The target is a DUF2489 domain-containing protein from Marinobacter lipolyticus.

Target sequence: MISAISAIVACIATWISYRMYQDNRVLRRNDRIMGLRVRACELHSRASNVLNKFMLAAKFGPEPEADASIMSRYQGMMDITENLDALLVRAASDASNAGLDDMELSLRRIEGELQSNEQRLDLILERI

Starting nanobody, numbered sequentially along its chain: QVQLQESGGGLVQPGGSLRLSCAASGSLSGYPLRGWYRQAPGKQREQVATIDNDGFALYADSVKGRFTISRDNAKNTVYLQMNSLKPEDTAVYYCNAYGMGRDGDTDESWGQGTQVTVSS

Predicted starting complex, target first:
């Protein structure tokens, strides 16, 4: 036989447990969003470094006049920074799990492109 | 287009030091390369020192170890510390800001120049 006080305590405990579960779900999602935003900021910083390296290569490289290949790659890197800016805006909103999955794939693709450009430009810049 | 103004030039004896300053009219965020060039009478303008947004510095061989480029982004200012000056360093020193405009065009700004004379 459960007293009215015992039933009230059980309902409160159930409600607290439900609130803790919901808060933990929100915290895990917020941690994922923050992790993706930190990664996007890191990639944005790396993209800015690559743009600086393109500028150095364009101005002081073996052919310091406008090299169409270097300038084309500079424009491609500018497009990447615009994509990162858009991803940072999107990550500031409450994105769905599918949206976060798509953002992560985009960041992995961007990182691959950055790494390729970093390696090539480092080789060029060692000769100045 | 940002406007650049040099200061700190003058007359100095061999072995002396000078510090050049280049103040920009606004943010240099659109100009990832900033630097100093010089032109002696009868010679072509030559790069002396360049610093990028990451602090990577590129120096002409003739000034390595004697000159140091630095920046203060809060003041939109670029500095050139010139030590162990030689008569060969006598020139007009120009500040430069260099960036990439739209469609691959360059965007480049020059100061008016400041005279540095190294003479006994």
């Amino acid at each position: 036989m459960i007293s009215a006080i015992s039933a009230i305590v059980a309902c409160i405990a159930t409600w607290i447990s439900y609130r803790m579960y919901q808060d933990n779900r929100v915290l895990r999602r917020n941690d994922r969003i923050m992790g993706l935003r930190v990664r996007a900021c890191e990639l944005h910083s790396r993209a800015s470094n690559v743009l600086n390296k393109f500028m150095l290569a364009a101005k002081f490289g073996p052919e310091p006049e406008a090299d169409a290949s270097i300038m084309s790659r500079y424009q491609g890197m500018m497009d990447i920074t615009e994509n990162l800016d858009a991803l940072l805006v999107r990550a500031a909103s409450d994105a769905s799990n599918a949206g976060l999955d798509d953002m992560e794939l985009s960041l992995r693709r961007i990182e691959g492109e950055l790494q390729s450009n970093e390696q090539r430009l480092d080789l060029i810049l060692e000769r100045i | 287009q940002v406007q650049l103004q040099e200061s700190g030039g003058g007359l100095v004896q061999p072995g002396g030091s000078l510090r050049l300053s280049c103040a920009a009219s606004g943010s240099l965020s659109g100009y990832p390369l900033r630097g100093w060039y010089r032109q002696a009478p009868g010679k072509q303008r030559e790069q002396v020192a360049t610093i990028d947004n990451d602090g990577f510095a590129l120096y002409a061989d003739s000034v390595k170890g004697r000159f140091t480029i630095s920046r203060d982004n809060a003041k939109n200012t670029v500095y050139l510390q010139m030590n162990s000056l030689k008569p060969e360093d006598t020139a007009v020193y120009y500040c430069n800001a260099y960036g990439m405009g739209r469609d691959g065009d360059t965007d480049e700004s020059w100061g008016q120049g400041t005279q540095v004379t190294v003479s006994s």

All structures and binding changes here come from a model's predictions and scoring of each interface, not from measurement.

## Trial 1

Met100 in the binder's CDR3 loop rests against target Met55, Met71 and Tyr74. How does the swap M100G compare with the starting design?

Result: It comes out behind in the prediction, so the starting design remains the reference, the best so far and the base for the next swap. The variant cannot be placed reliably, but glycine probably leaves a hydrophobic patch uncovered.

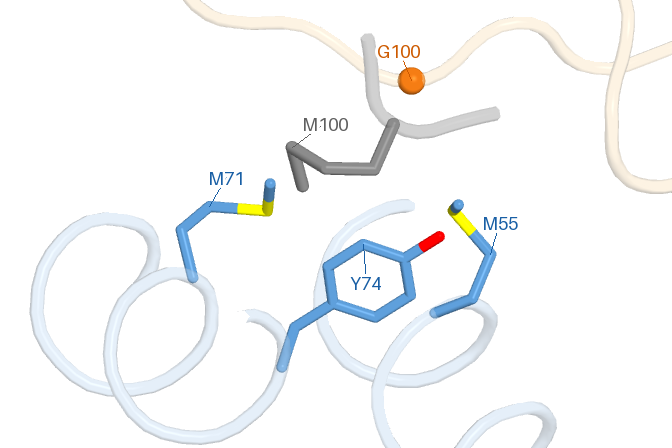
M100G beside target Met55, Met71 and Tyr74, with the old side chain gray, the new residue orange and target residues blue. Each close-up shows one of several predicted models, with close polar atoms joined by dashes; the text counts only contacts that most of the models share.

## Trial 2

Binder Phe56 in CDR2 contacts target Leu56, while Asn96 in CDR3 grazes target Lys59. What does F56Y/N96I do?

Result: The pair is predicted to impair binding and is dropped. With no dependable pose, the added ring hydroxyl and the lost polar amide both remain possible causes.

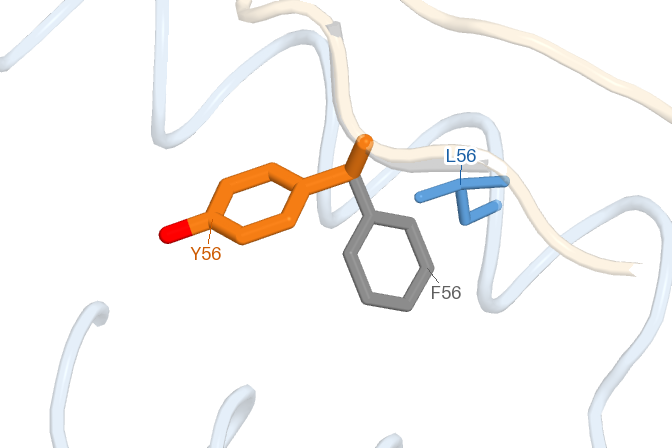
F56Y overlaid on the reference pose, near target Leu56.

## Trial 3

Binder Asp52 in CDR2 lies against target Asn52. What follows from D52A?

Result: This variant is far superior by the score and becomes the reference. Ala52 still touches target Asn52, and binder Leu58 leaves target Phe60. In CDR3, Met100 gains contact with target Ala58 and a backbone hydrogen bond to Tyr74, while binder Arg102 gains a salt bridge to target Glu82. Removing a carboxylate that is costly to bury may let the whole binding face settle better.

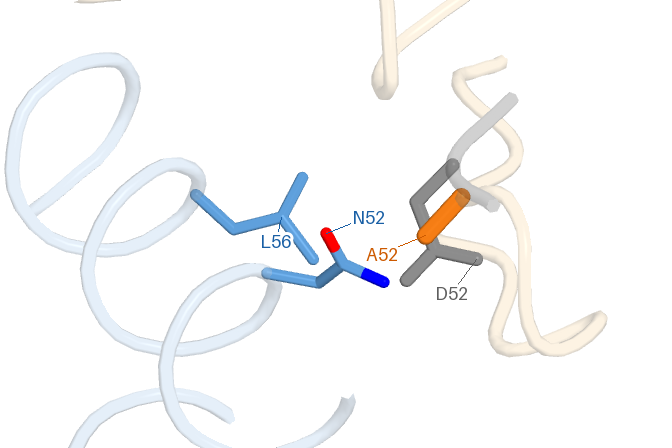
D52A with target Asn52 and Leu56.

## Trial 4

Binder Arg102 in CDR3 forms salt bridges with target Asp79 and Glu82, lies against Met78 and makes a backbone hydrogen bond to Gln75. How does R102Y fare?

Result: It is predicted to bind much more weakly, and its placement is uncertain. Tyrosine could cover a methionine, but presumably cannot replace a positive charge between two acidic residues.

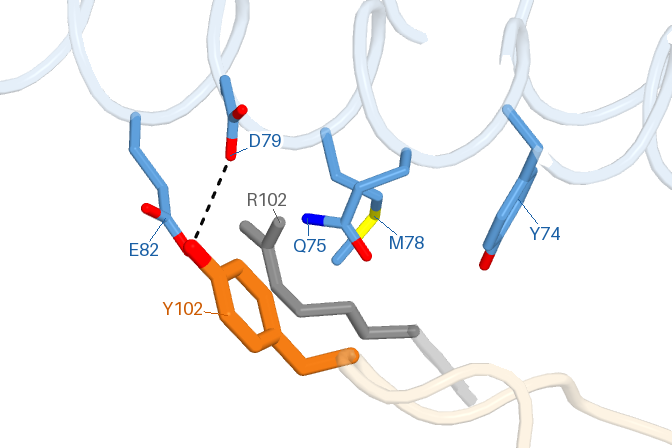
R102Y with target Gln75, Met78, Asp79 and Glu82.

## Trial 5

Binder Leu33 in CDR1 touches target Met55 and Leu56, and Gly101 in CDR3 brushes target Tyr74. What is the effect of L33F/G101R?

Result: The variant is inferior by the score. Phe33 adds contact with target Asn52, and Arg101 makes a backbone hydrogen bond to target Tyr74. However, binder Tyr37 and Asn96 lose their hydrogen bonds to target Lys59, suggesting that the added bulk shifts the fit elsewhere.

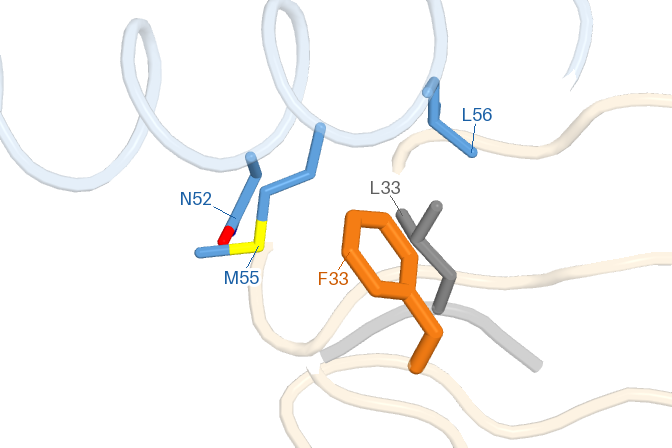
L33F with target Asn52, Met55 and Leu56.

## Trial 6

Binder Leu33 meets target Met55 and Leu56, and binder Arg102 pairs with target Asp79 and Glu82. What happens with L33K/R102H?

Result: These swaps are predicted to be very damaging, and no clear pose emerges. Lysine brings charge to a hydrophobic surface, while histidine is shorter than arginine and mostly neutral. Either could be responsible.

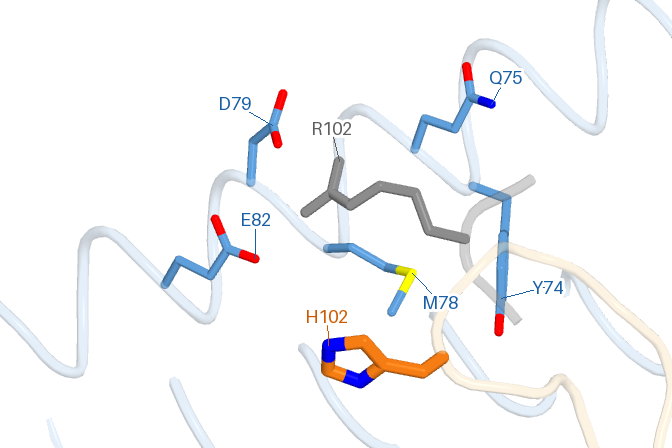
R102H overlaid on the reference pose, near target Met78, Asp79 and Glu82.

## Trial 7

Binder Leu58 in CDR2 contacts target Leu56 and Ile128, while Gly104 in CDR3 just reaches target Met71. Where does L58I/G104L land?

Result: The pair is predicted to be tolerated, scoring about level with the reference, and is not carried forward. Ile58 trades target Ile128 for Phe60. Leu104 lies against target Met71, Tyr74 and Gln75, but binder Met100 loses target Ala58. The gains and losses may cancel.

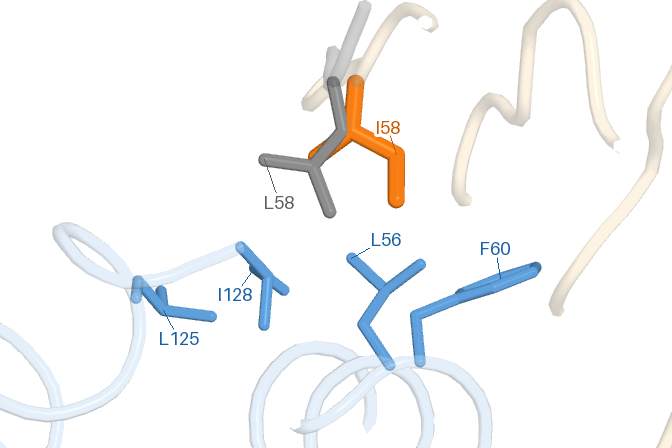
L58I with target Leu56, Phe60, Leu125 and Ile128.

## Trial 8

Binder Thr50 in CDR2 touches target Leu56 and Phe60, and binder Asn96 hydrogen-bonds to target Lys59. How does T50I/N96T compare?

Result: It comes out far behind in the prediction. Ile50 keeps both contacts and also reaches target Lys59, but Thr96 has no lasting contact. Giving that lysine a nonpolar neighbour while removing a polar partner may be costly, though neither swap is tested alone.

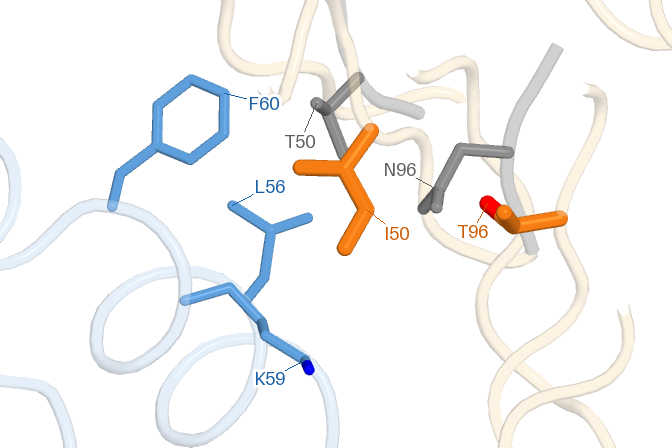
T50I/N96T with target Leu56, Lys59 and Phe60.

## Trial 9

Binder Leu33 covers target Met55 and Leu56, and binder Phe56 now rests on target Lys53, Leu56 and Leu125. What does L33V/F56Y bring?

Result: Binding is predicted to be much weaker, with no trustworthy structure. Valine may fall short of its partners, or tyrosine's hydroxyl may be hard to bury. Both variants containing F56Y score lower, but neither isolates it.

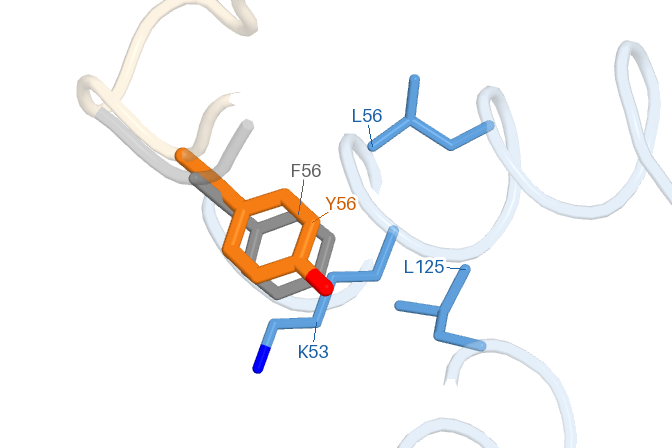
F56Y with target Lys53, Leu56 and Leu125.

## Trial 10

Binder Pro32 in CDR1 sits against target Met55. What is the outcome of P32V?

Result: The swap is predicted to impair binding severely, leaving the pose unresolved. Valine is also small and nonpolar, so proline's restraint on the backbone may be what matters.

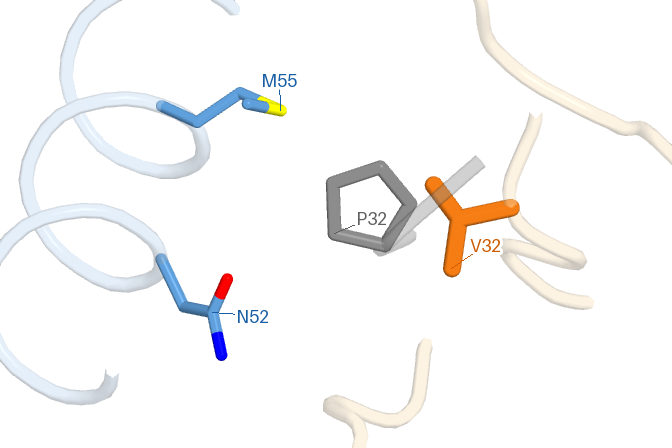
P32V overlaid on the reference pose, near target Asn52 and Met55.

## Trial 11

Binder Leu58 touches target Leu56 and Ile128, and Tyr98 in CDR3 lies against target Met55 and Lys59. How does L58Q/Y98F perform?

Result: By the score, it is far inferior. Gln58 loses target Ile128, Phe98 loses target Met55, and binder Thr50 leaves target Phe60. Poorer hydrophobic packing is a likely cause, but each swap's share is unknown.

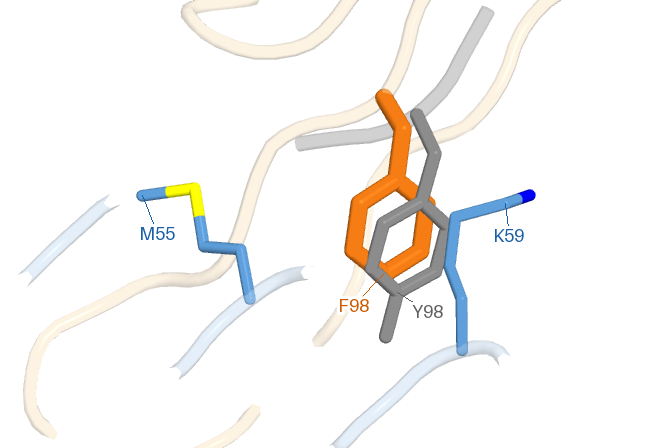
Y98F with target Met55 and Lys59.

## Trial 12

What happens when binder Tyr98, which spans target Met55 and Lys59, is changed alone by Y98N?

Result: The variant is predicted to bind more weakly. Asn98 keeps target Lys59 but loses Met55, and binder Tyr37 and Asn96 no longer hydrogen-bond to the lysine. Since Phe98 also misses Met55, reaching it may take the full tyrosine side chain.

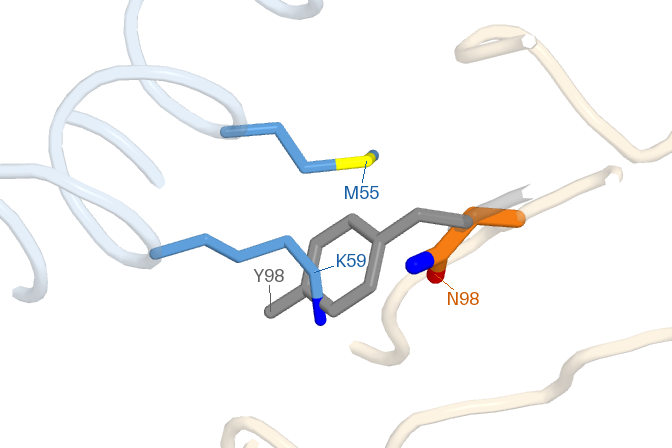
Y98N with target Met55 and Lys59.

## Trial 13

Binder Tyr98 contacts target Met55 and Lys59, and binder Gly101 skims target Tyr74. How does Y98R/G101A turn out?

Result: The prediction puts it far behind, without settling on a pose. Arginine may repel target Lys59, and alanine may restrict a loop shape that glycine allows.

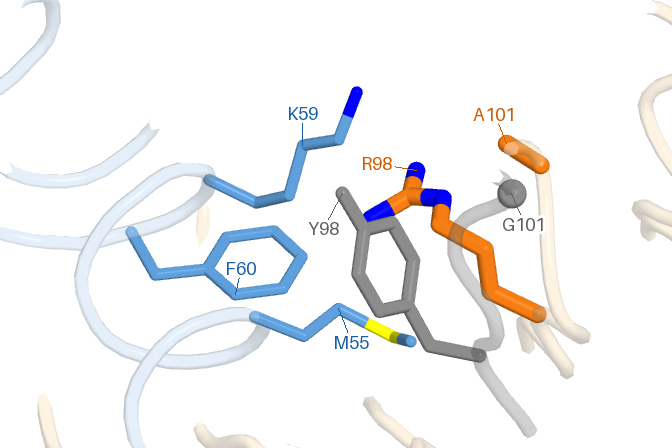
Y98R/G101A with target Met55, Lys59 and Phe60.

## Trial 14

Binder Arg102 bridges target Asp79 and Glu82 while touching Gln75 and Met78. What does R102K do?

Result: Although it keeps the charge, this swap is predicted to be highly damaging. Its contacts cannot be read reliably. Arginine's broad guanidinium group probably engages both carboxylates in a way that lysine's single amine cannot.

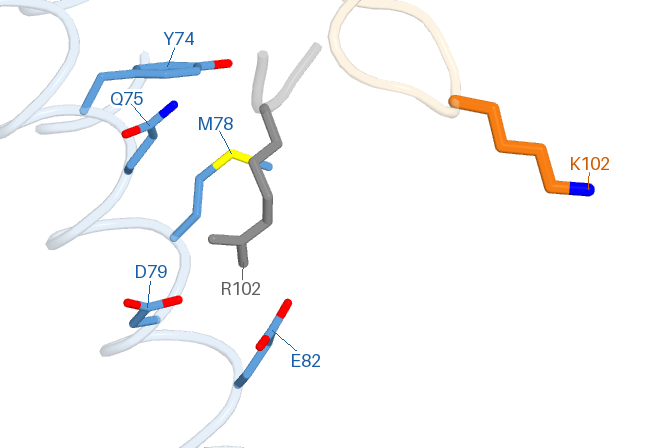
R102K overlaid on the reference pose, near target Gln75, Met78, Asp79 and Glu82.

## Trial 15

Binder Leu33 rests on target Met55 and Leu56, and Glu108 in CDR3 forms a salt bridge with target Lys59. What comes of L33Y/E108D?

Result: The pair is far inferior by the score. Tyr33 adds a hydrogen bond to target Asn52, but Asp108 loses the salt bridge, plausibly because it is too short. Binder Asn96 also loses its bond to Lys59, and binder Pro32 leaves target Met55, so crowding by the new ring could contribute.

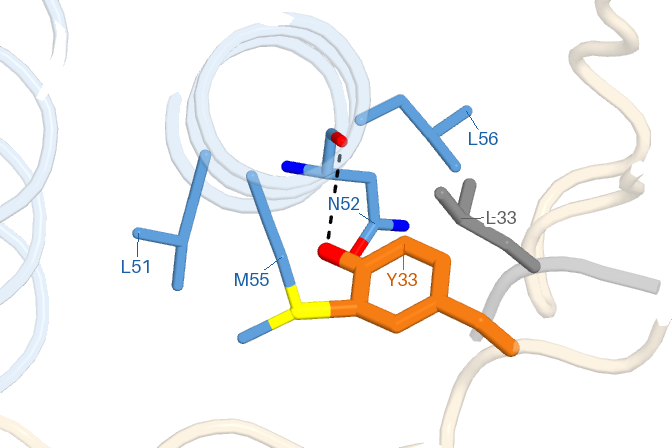
L33Y with target Leu51, Asn52, Met55 and Leu56.

## Trial 16

In CDR3, Gly99 grazes target Met55, and Met100 nestles among target Met55, Ala58, Met71 and Tyr74. How does G99N/M100F fare?

Result: It is predicted to bind far more weakly, and no convincing pose is found. A rigid ring may not fit where flexible methionine does, or position 99 may lack room for a side chain.

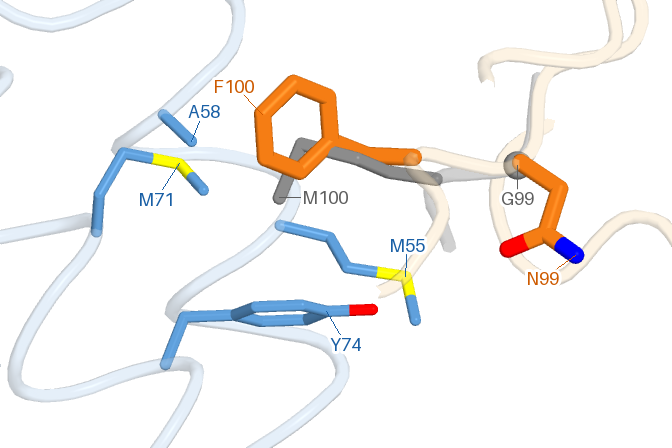
G99N/M100F with target Met55, Ala58, Met71 and Tyr74.

## Trial 17

Binder Asp105 and Thr106 in CDR3 make no persistent contact with the target. What is the effect of D105S/T106S?

Result: The pair is predicted to improve binding and joins the reference. Neither serine holds a target contact. Elsewhere, binder Asp54 gains a salt bridge to target Lys53, and binder Pro32 and Leu58 reach target Asn52 and Phe60, respectively. Binder Tyr37, Thr50 and Ala52 lose their respective contacts with target Lys59, Leu56 and Asn52. The contacts do not clearly explain the gain, which may arise indirectly from loop shape or charge.

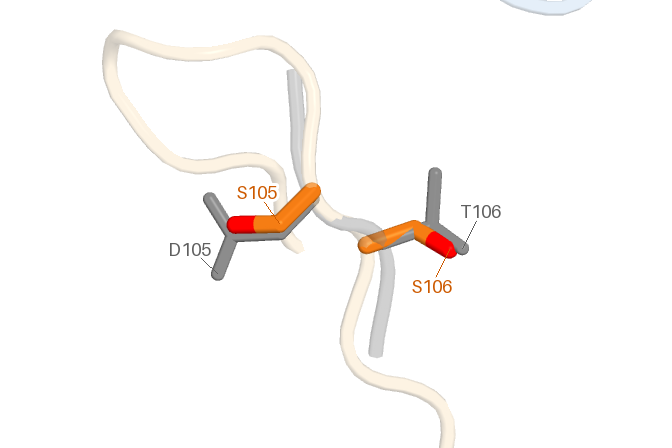
D105S/T106S, with no target residue near enough to be drawn.

## The resulting design

The best design carries D52A/D105S/T106S and is predicted to bind much more tightly than the starting nanobody, with moderate confidence in its modelled interface.

Final sequence: QVQLQESGGGLVQPGGSLRLSCAASGSLSGYPLRGWYRQAPGKQREQVATIANDGFALYADSVKGRFTISRDNAKNTVYLQMNSLKPEDTAVYYCNAYGMGRDGSSDESWGQGTQVTVSS

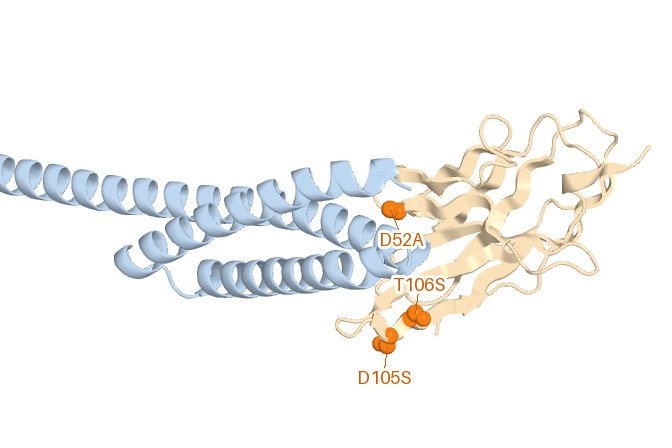
The final complex, with the target pale blue, the binder pale orange and the side chains that differ from the start as orange spheres.

## What this target wants

The predictions favor hydrophobic cover for the target's helical face around Met55, Leu56 and Phe60, supplied by binder Pro32, Leu33, Phe56, Leu58 and Tyr98, with Met100 extending to target Met71 and Tyr74. Salt bridges accompany this patch: binder Arg102 with target Asp79 and Glu82, binder Glu108 with target Lys59, and binder Asp54 with target Lys53.

Single swaps give the clearest support to proline at binder position 32, tyrosine at 98, methionine at 100, arginine specifically at 102, and small, neutral alanine in place of aspartate at 52. Serines at 105 and 106 are favored as a pair. The predictions argue against uncovering target Met55 or replacing binder Arg102, even with lysine. Less certainly, because the swaps come in pairs, they also disfavor changing binder Leu33 or Phe56, making position 58 polar, or shortening Glu108.